Client: What is the target?

Consultant: A (2Fe-2S)-binding protein from a Myxococcales bacterium, possibly just one domain of it. The site is a face of short strands and adjoining loops.

Client: The target sequence is MTDELNLTFLPDGEVVKVARGTKVLAAVLKAGRPIGYACRGLGVCVSCRVRIIGPTSTPSALERVQLATLDEPSAYRLACLCRLEGDASVRADYW
The starting binder, a nanobody, is QVQLVESGGGLVQPGRSLRLSCAASGYISSIDGAAWYRQAPGKQRELVASILSDGNTYYADSVKGRFTISRDNGKNTVYLQMNSLKPEDTAVYYCNVGGVPYWGQGTQVTVSS

Here is the predicted structure of the unmutated complex.
């Protein structure tokens, strides 16, 4: 039995297999999708923000502080601070 | 802690309809959207439909035109209307709301003549 998860990219439905616990940013970059990461994954910007549905790690205080700068904080996770815990789907606003 | 309860499944004949419900109760720390997945015996869990907080929807090719996802923001309830059911839709259906880090028990849908 593999510990692989299916991450579905919206809106086109492309599926990429990744290991449990993979950072969403790493999965998005592996898929060749454009995504911002101006702070290089340090969690001090919101350029890597994505909309995601599915089992994921609980947002840390650092992530919640950064998300609070957005108009809709609850609509996003920071891909550089978010790890997959099960099959999920993801979308950046510009995809 | 959030509880996910899927309901509305059953045994139906091909061509019939079912409406699945997913109720999320308890404390929810983050809500972006909702999704329905399904898993048939011996197969991987697959995404069936999703709806994001901005209203954008996605449907798997196998269900486009037949299934409709919707949500009731006032009651933290998400629905899947399944029309023109086919035997290949037979599976346990699971929902996820707000990135809850686990799956519920699911609801069985069986389409057989």
């Amino acid at each position: 039995m593999t510990d692989e998860l299916n991450l579905t990219f919206l809106p086109d439905g492309e599926v990429v297999k990744v290991a449990r616990g993979t950072k969403v940013l790493a999965a998005v970059l592996k898929a060749g999708r454009p995504i911002g990461y101006a702070c290089r994954g340090l969690g001090v910007c919101v350029s890597c923000r994505v909309r995601i549905i599915g089992p994921t790690s609980t947002p840390s205080a650092l992530e919640r502080v950064q998300l609070a700068t957005l108009d809709e904080p609850s609509a996003y996770r920071l891909a550089c601070l978010c790890r997959l815990e099960g099959d999920a789907s993801v979308r950046a606003d510009y995809w | 802690q959030v509880q996910l309860v899927e309901s509305g499944g059953g045994l139906v004949q091909p061509g019939r309809s079912l409406r699945l419900s997913c109720a999320a109760s308890g404390y929810i720390s983050s809500i972006d959207g909702a999704a329905w997945y399904r898993q048939a015996p011996g197969k991987q869990r697959e995404l069936v439909a999703s709806i994001l907080s901005d209203g954008n929807t996605y449907y798997a090719d196998s269900v486009k035109g037949r299934f409709t996802i919707s949500r009731d923001n006032g009651k933290n309830t998400v629905y899947l209307q399944m029309n023109s059911l086919k035997p290949e839709d037979t599976a346990v259906y699971y929902c996820n709301v707000g990135g809850v880090p686990y799956w519920g028990q699911g609801t069985q849908v069986t389409v057989s003549s």

Consultant: Numbering is sequential along each chain, not an antibody scheme. All structures and binding outcomes here come from computation, not experiment.

Client: Take A34G/S50G. Binder Ala34 grazes target Ile53, and binder Ser50 grazes target Leu10 and Ile53. Is predicted binding better, or not?

Consultant: Better, yes, so this becomes the current lead. Both glycines only brush target Ile53. Binder Ser30 gains packing on target Pro59, and binder Ile31 on target Ile52 and Arg77, while binder Tyr37, Leu47 and Leu52 each lose a contact. Removing side chains may let the nanobody settle differently.

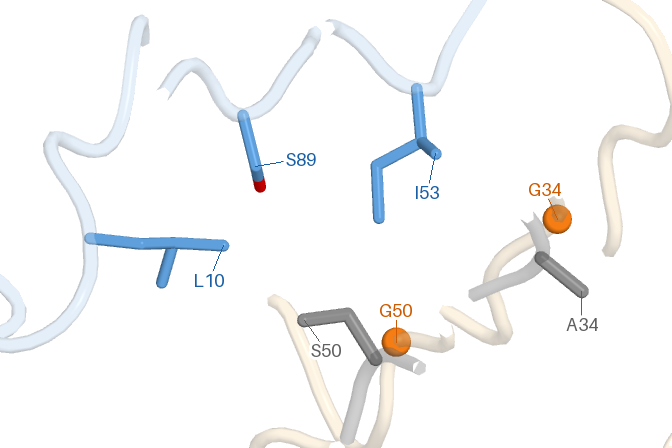
A34G/S50G near target Leu10, Ile53 and Ser89, with old side chains gray, new ones orange and target residues blue. Throughout, dashed lines are the polar contacts of just the one model drawn; the discussion ignores those that don't recur across predictions.

Client: Binder Gly33 brushes target Ile53, and binder Ala35 packs against it. Would G33A/A35S tighten or loosen the modelled grip?

Consultant: Loosen it greatly, with no reliable docking. An added methyl may crowd that isoleucine, or a hydroxyl may suit it poorly.

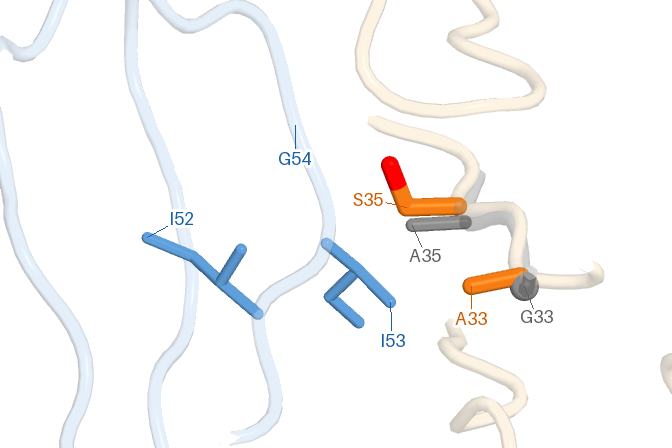
G33A/A35S near target Ile52, Ile53 and Gly54.

Client: Binder Tyr58 rests on target Leu10, and binder Asn96 on target Gly54 and Pro55. How is Y58H/N96I classified for predicted affinity?

Consultant: Strongly affinity-reducing, with no dependable complex. Histidine may cover the leucine less well, and isoleucine removes a polar amide.

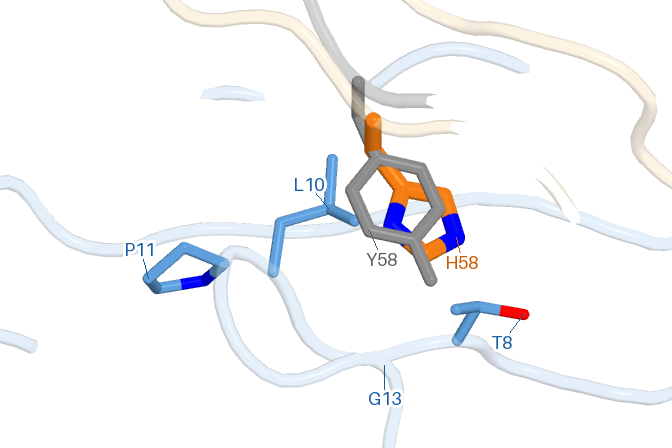
Y58H near target Thr8, Leu10 and Pro11.

Client: Binder Gly50 skims target Ile53, and binder Val100 skims target Gly54, Pro55 and Thr56. Is predicted binding better after G50S/V100T?

Consultant: Much better, making this the current lead, with A34G retained. Restored binder Ser50 hydrogen-bonds to target Ser89, and binder Leu52 gains packing on target Arg51, Ile52 and Ser89. Binder Thr100 only brushes target Pro55 and Thr56. The hydrogen bond may help, but the starting design also has that serine, so it cannot take sole credit.

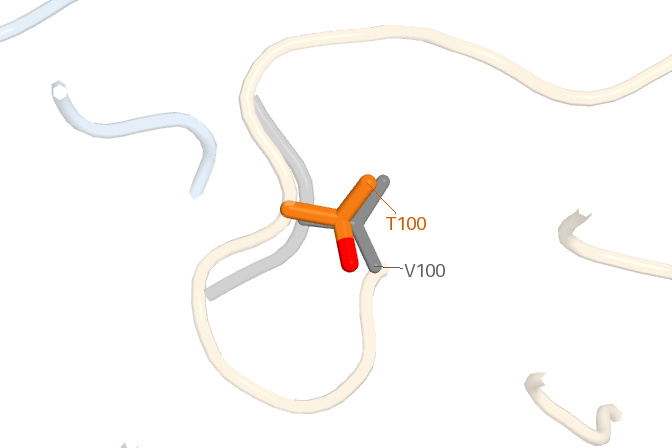
V100T, with no target residue close enough to draw.

Client: Binder Leu52 contacts target Leu10, Arg51, Ile52, Ile53, Ser89 and Arg91. Binder Gly99 hydrogen-bonds through its backbone to target Thr56. What does L52I/G99I do to the modelled grip?

Consultant: Loosens it. Binder Ile52 loses target Arg51 and Ile52, and binder Ile99 loses the hydrogen bonds. Binder Asn56 reaches target Leu10, but binder Asp54 loses its salt bridge to target Arg51. Branching near the backbone may fit poorly at either position.

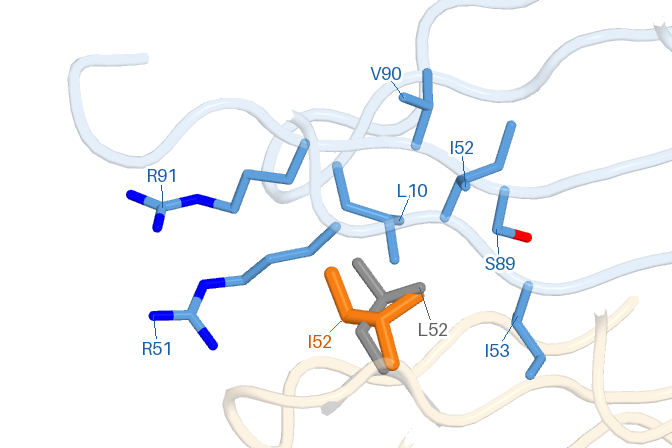
L52I among target Leu10, Arg51, Ile53 and Arg91.

Client: Now classify D32E/G99M. Binder Asp32 packs on and hydrogen-bonds to target Ser74, including backbone to backbone; binder Gly99 bonds to target Thr56.

Consultant: Sharply affinity-reducing, by prediction. Binder Glu32 keeps one hydrogen bond but loses the backbone pairing. Binder Met99 trades its bonds for packing on target Arg77. Longer side chains may displace both loops.

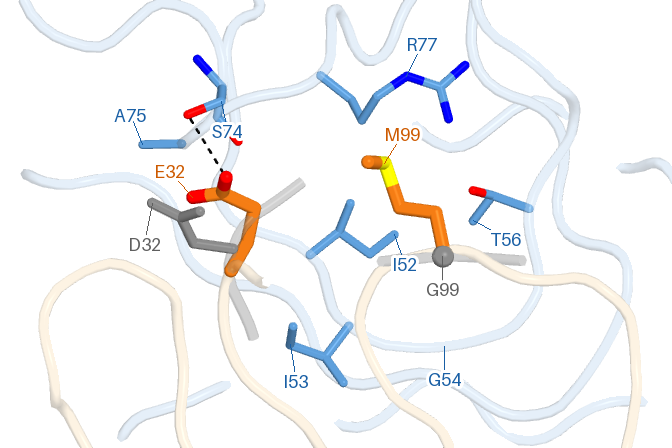
D32E/G99M near target Thr56, Ser74 and Arg77.

Client: Binder Gly33 and Val97 both lightly touch target Ile53. Is predicted binding better after G33F/V97I?

Consultant: No, far worse, with no credible placement. Light contact need not mean spare room, and the added bulk probably overfills the space.

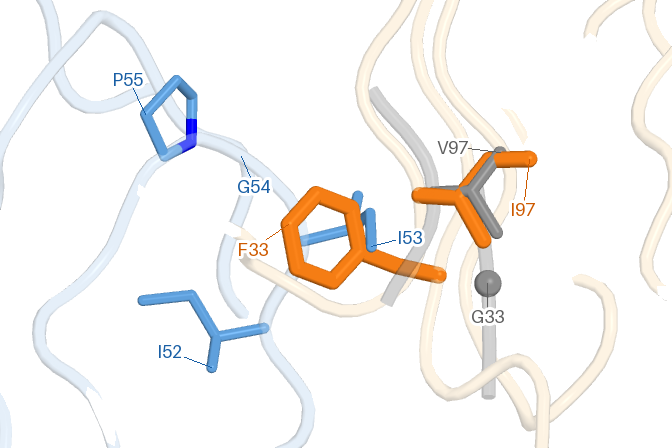
G33F/V97I laid onto the current lead's pose, near target Ile53, Gly54 and Pro55.

Client: Binder Asp54 forms salt bridges with target Arg51 and Arg91, close to negative Asp93; binder Gly99 bonds to target Thr56. Would D54N/G99A tighten or loosen the modelled grip?

Consultant: Loosen it considerably. Binder Ala99 keeps the hydrogen bonds and adds packing, while binder Asn54 rests on target Arg51 without either salt bridge. Lost charge is the likelier cause, though it is not isolated.

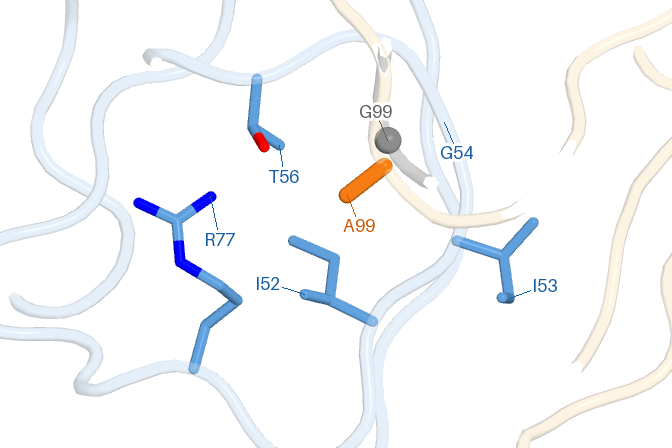
G99A near target Gly54, Thr56 and Arg77.

Client: Binder Ser30 grazes target Ser74, and binder Ser50 hydrogen-bonds to target Ser89. Which class is predicted for S30D/S50I?

Consultant: Strongly affinity-reducing, without a trustworthy arrangement. Isoleucine is bulkier and cannot make that hydrogen bond; the aspartate's share is unclear.

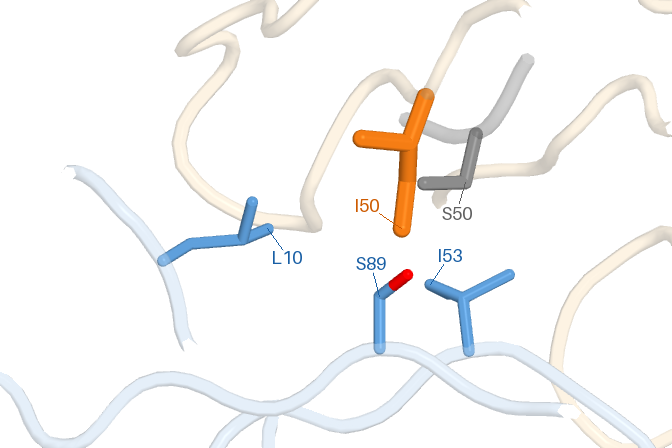
S50I near target Leu10, Ile53 and Ser89.

Client: Binder Asp32 holds target Ser74, and binder Tyr58 packs on target Thr8 and Leu10. Is predicted binding better after D32N/Y58L?

Consultant: No, it's worse. Binder Leu58 keeps both contacts, but binder Asn32 loses its hydrogen bonds, and binder Ile31 and Leu52 lose packing. Aspartate may anchor that loop better than its neutral counterpart.

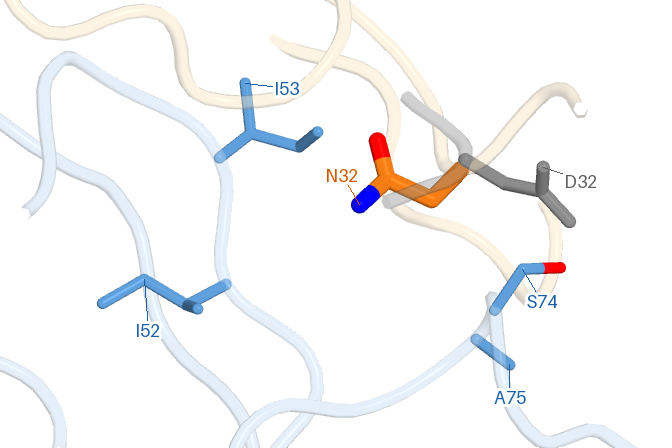
D32N near target Ile53, Ser74 and Ala75.

Client: Binder Ser50 bonds to target Ser89, and binder Val97 brushes target Ile53. Would S50T/V97L tighten the modelled grip?

Consultant: It loosens it markedly. Binder Thr50 keeps the bond and adds packing on target Leu10 and Ile53, while binder Leu97 has no stable contact. Binder Asn96 leaves target Pro55 and bonds to target Gly54's backbone. These contacts don't explain so large a drop.

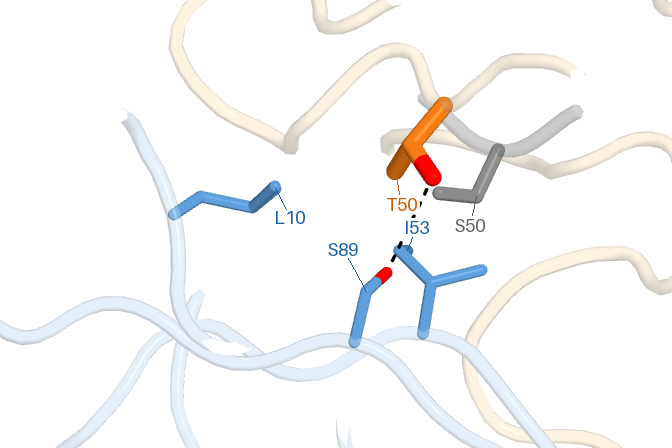
S50T near target Leu10, Ile53 and Ser89.

Client: Binder Ser53 hydrogen-bonds to target Arg51 and Ala75's backbone; binder Tyr58 lies on target Thr8 and Leu10. Classify S53Y/Y58W.

Consultant: Predicted to be heavily affinity-reducing, with no convincing docking. Tyrosine probably cannot fit where serine bridges two partners, and tryptophan adds more bulk.

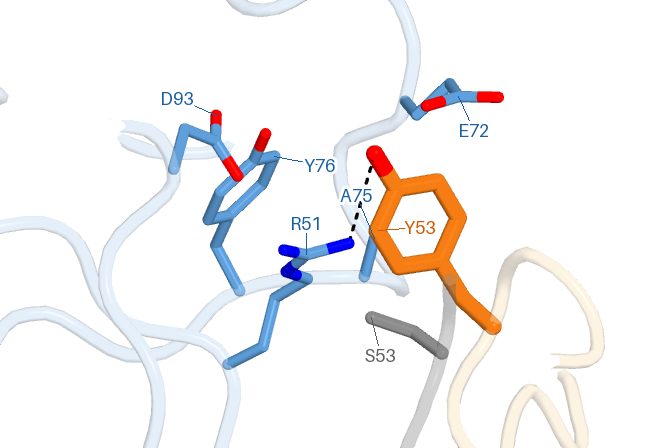
S53Y near target Arg51, Ala75 and Tyr76.

Client: Binder Asp54 pairs with target Arg51 and Arg91; binder Pro101 skims target Pro55, Thr56, Thr58 and Glu85. Is predicted binding better after D54N/P101L?

Consultant: No, much worse, and the placement is unreliable. The charge goes again, and losing proline may also relax CDR3.

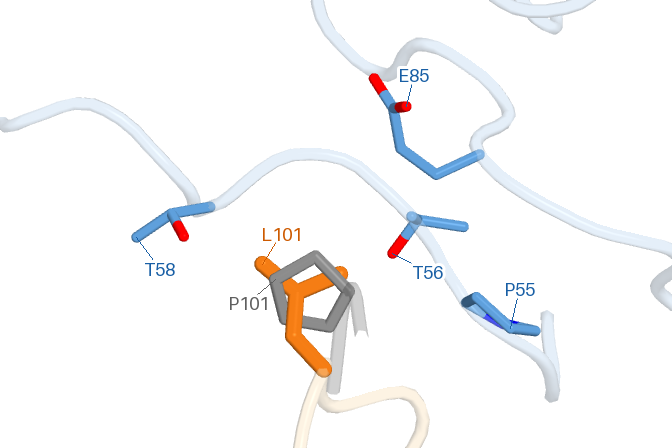
P101L near target Pro55, Thr56, Thr58 and Glu85.

Client: Binder Ala35 now only grazes target Ile53, and binder Tyr58 covers target Thr8 and Leu10. Would A35T/Y58I tighten or loosen the modelled grip?

Consultant: Loosen it greatly; no dependable complex emerges. Threonine may crowd the isoleucine, or the tyrosine's broad ring may be missed.

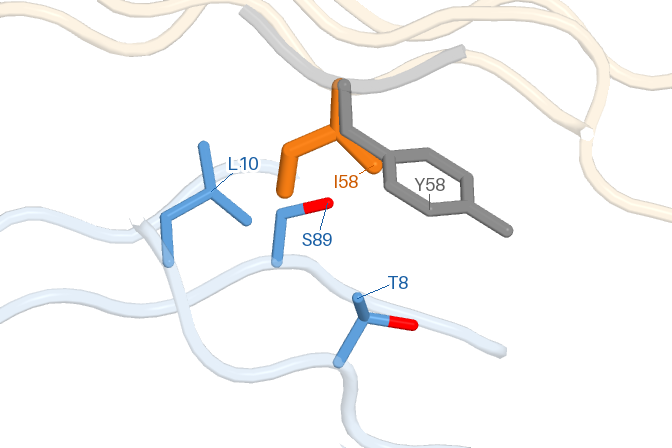
A35T/Y58I laid onto the current lead's pose, showing Y58I near target Thr8, Leu10 and Ser89.

Client: Binder Ser30 brushes target Ser74, and binder Ser53 links target Arg51 and Ala75. How is S30T/S53N classified?

Consultant: Strongly affinity-reducing, as modelled. Binder Asn53 keeps both hydrogen bonds, but binder Thr30 has no lasting contact. Binder Asp32 loses its bonds to target Ser74, and binder Ile31 leaves target Arg77, suggesting that one edit or both shift CDR1.

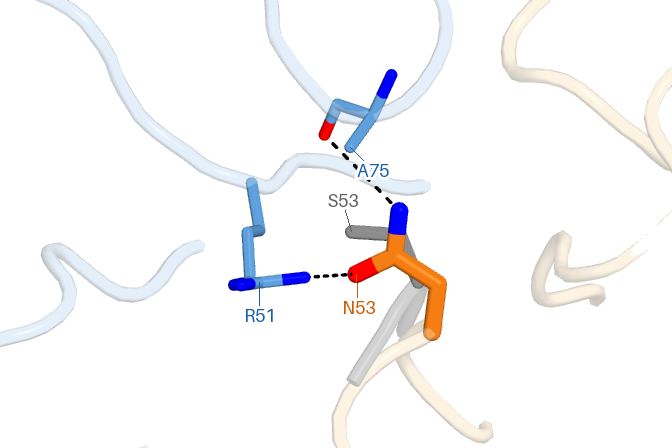
S53N near target Arg51 and Ala75.

Client: Binder Ser50 bonds to target Ser89, and binder Asp54 to target Arg51 and Arg91. Is predicted binding better after S50E/D54S?

Consultant: No, far worse, with no reliable arrangement. Serine cannot form the salt bridges, and glutamate probably puts charge beside hydrophobic target Leu10 and Ile53.

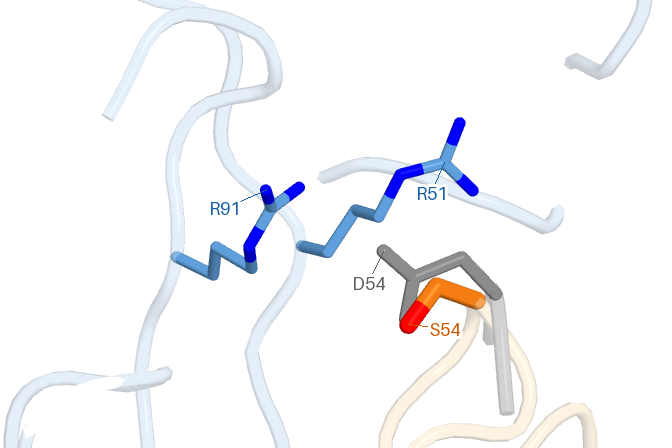
S50E/D54S laid onto the current lead's pose, showing D54S near target Arg51 and Arg91.

Client: Binder Asp32 bonds to target Ser74, and binder Asn96 rests on target Gly54 and Pro55. What does D32Q/N96I do to the modelled grip?

Consultant: Loosens it substantially. Binder Ile96 keeps both contacts, whereas binder Gln32 merely brushes target Ser74. A new backbone bond from binder Gly98 to target Gly54 evidently doesn't compensate. The lost serine anchor is a plausible cause.

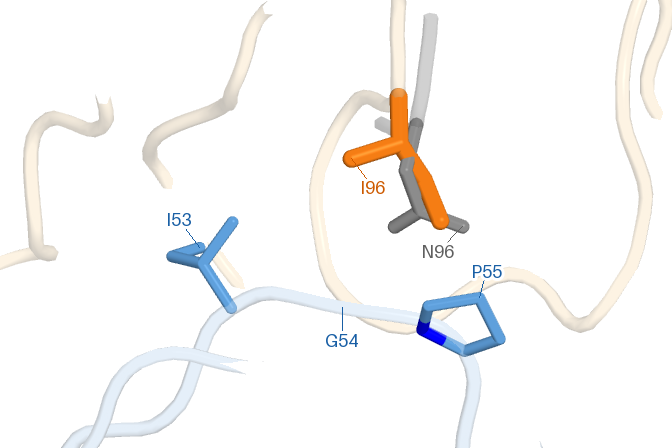
N96I near target Ile53, Gly54 and Pro55.

Client: Binder Gly33 skims target Ile53, and binder Asp54 pairs with target Arg51 and Arg91. Classify G33M/D54G.

Consultant: Severely affinity-reducing in prediction, with no credible docking. Methionine probably crowds the isoleucine, while glycine gives up the charge.

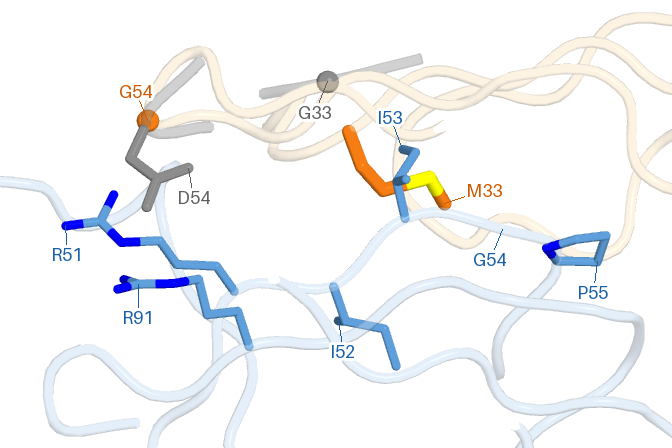
G33M/D54G laid onto the current lead's pose, near target Arg51, Ile53 and Arg91.

Client: Which design is best overall?

Consultant: The current lead, which is the starting design with A34G/V100T, position 50 having returned to serine. It is predicted to bind far better than the start, with a confidently modelled interface.

Its sequence is QVQLVESGGGLVQPGRSLRLSCAASGYISSIDGGAWYRQAPGKQRELVASILSDGNTYYADSVKGRFTISRDNGKNTVYLQMNSLKPEDTAVYYCNVGGTPYWGQGTQVTVSS

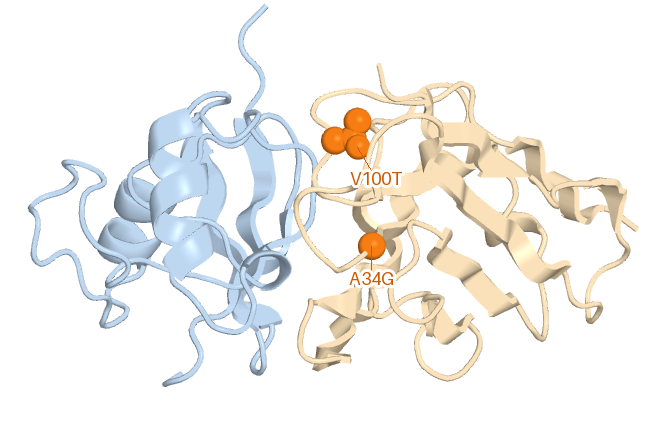
The whole final complex, target pale blue and binder pale orange, with side chains that differ from the start as orange spheres.

Client: What does this target want from a binder?

Consultant: The predictions favor binder Leu52 spread across target Leu10, Ile53 and their neighbors, with binder Tyr58 covering target Thr8 and Leu10. They favor negative charge at binder Asp54, facing target Arg51 and Arg91, and aspartate at binder position 32, holding target Ser74. Small hydroxyl side chains suit binder positions 50 and 53, where serines bond to target Ser89 and to target Arg51 and Ala75, respectively. Binder Asn96 and Gly99 meet the target loop from Gly54 to Thr56, and binder Gly34 with Thr100 is the favored pairing.

Since every mutant carries two edits, individual preferences remain inferences. Still, the predictions argue against enlarging binder Gly33, Ala35 or Val97 beside target Ile53, putting bulk at binder positions 50, 53 or 99, or replacing either aspartate.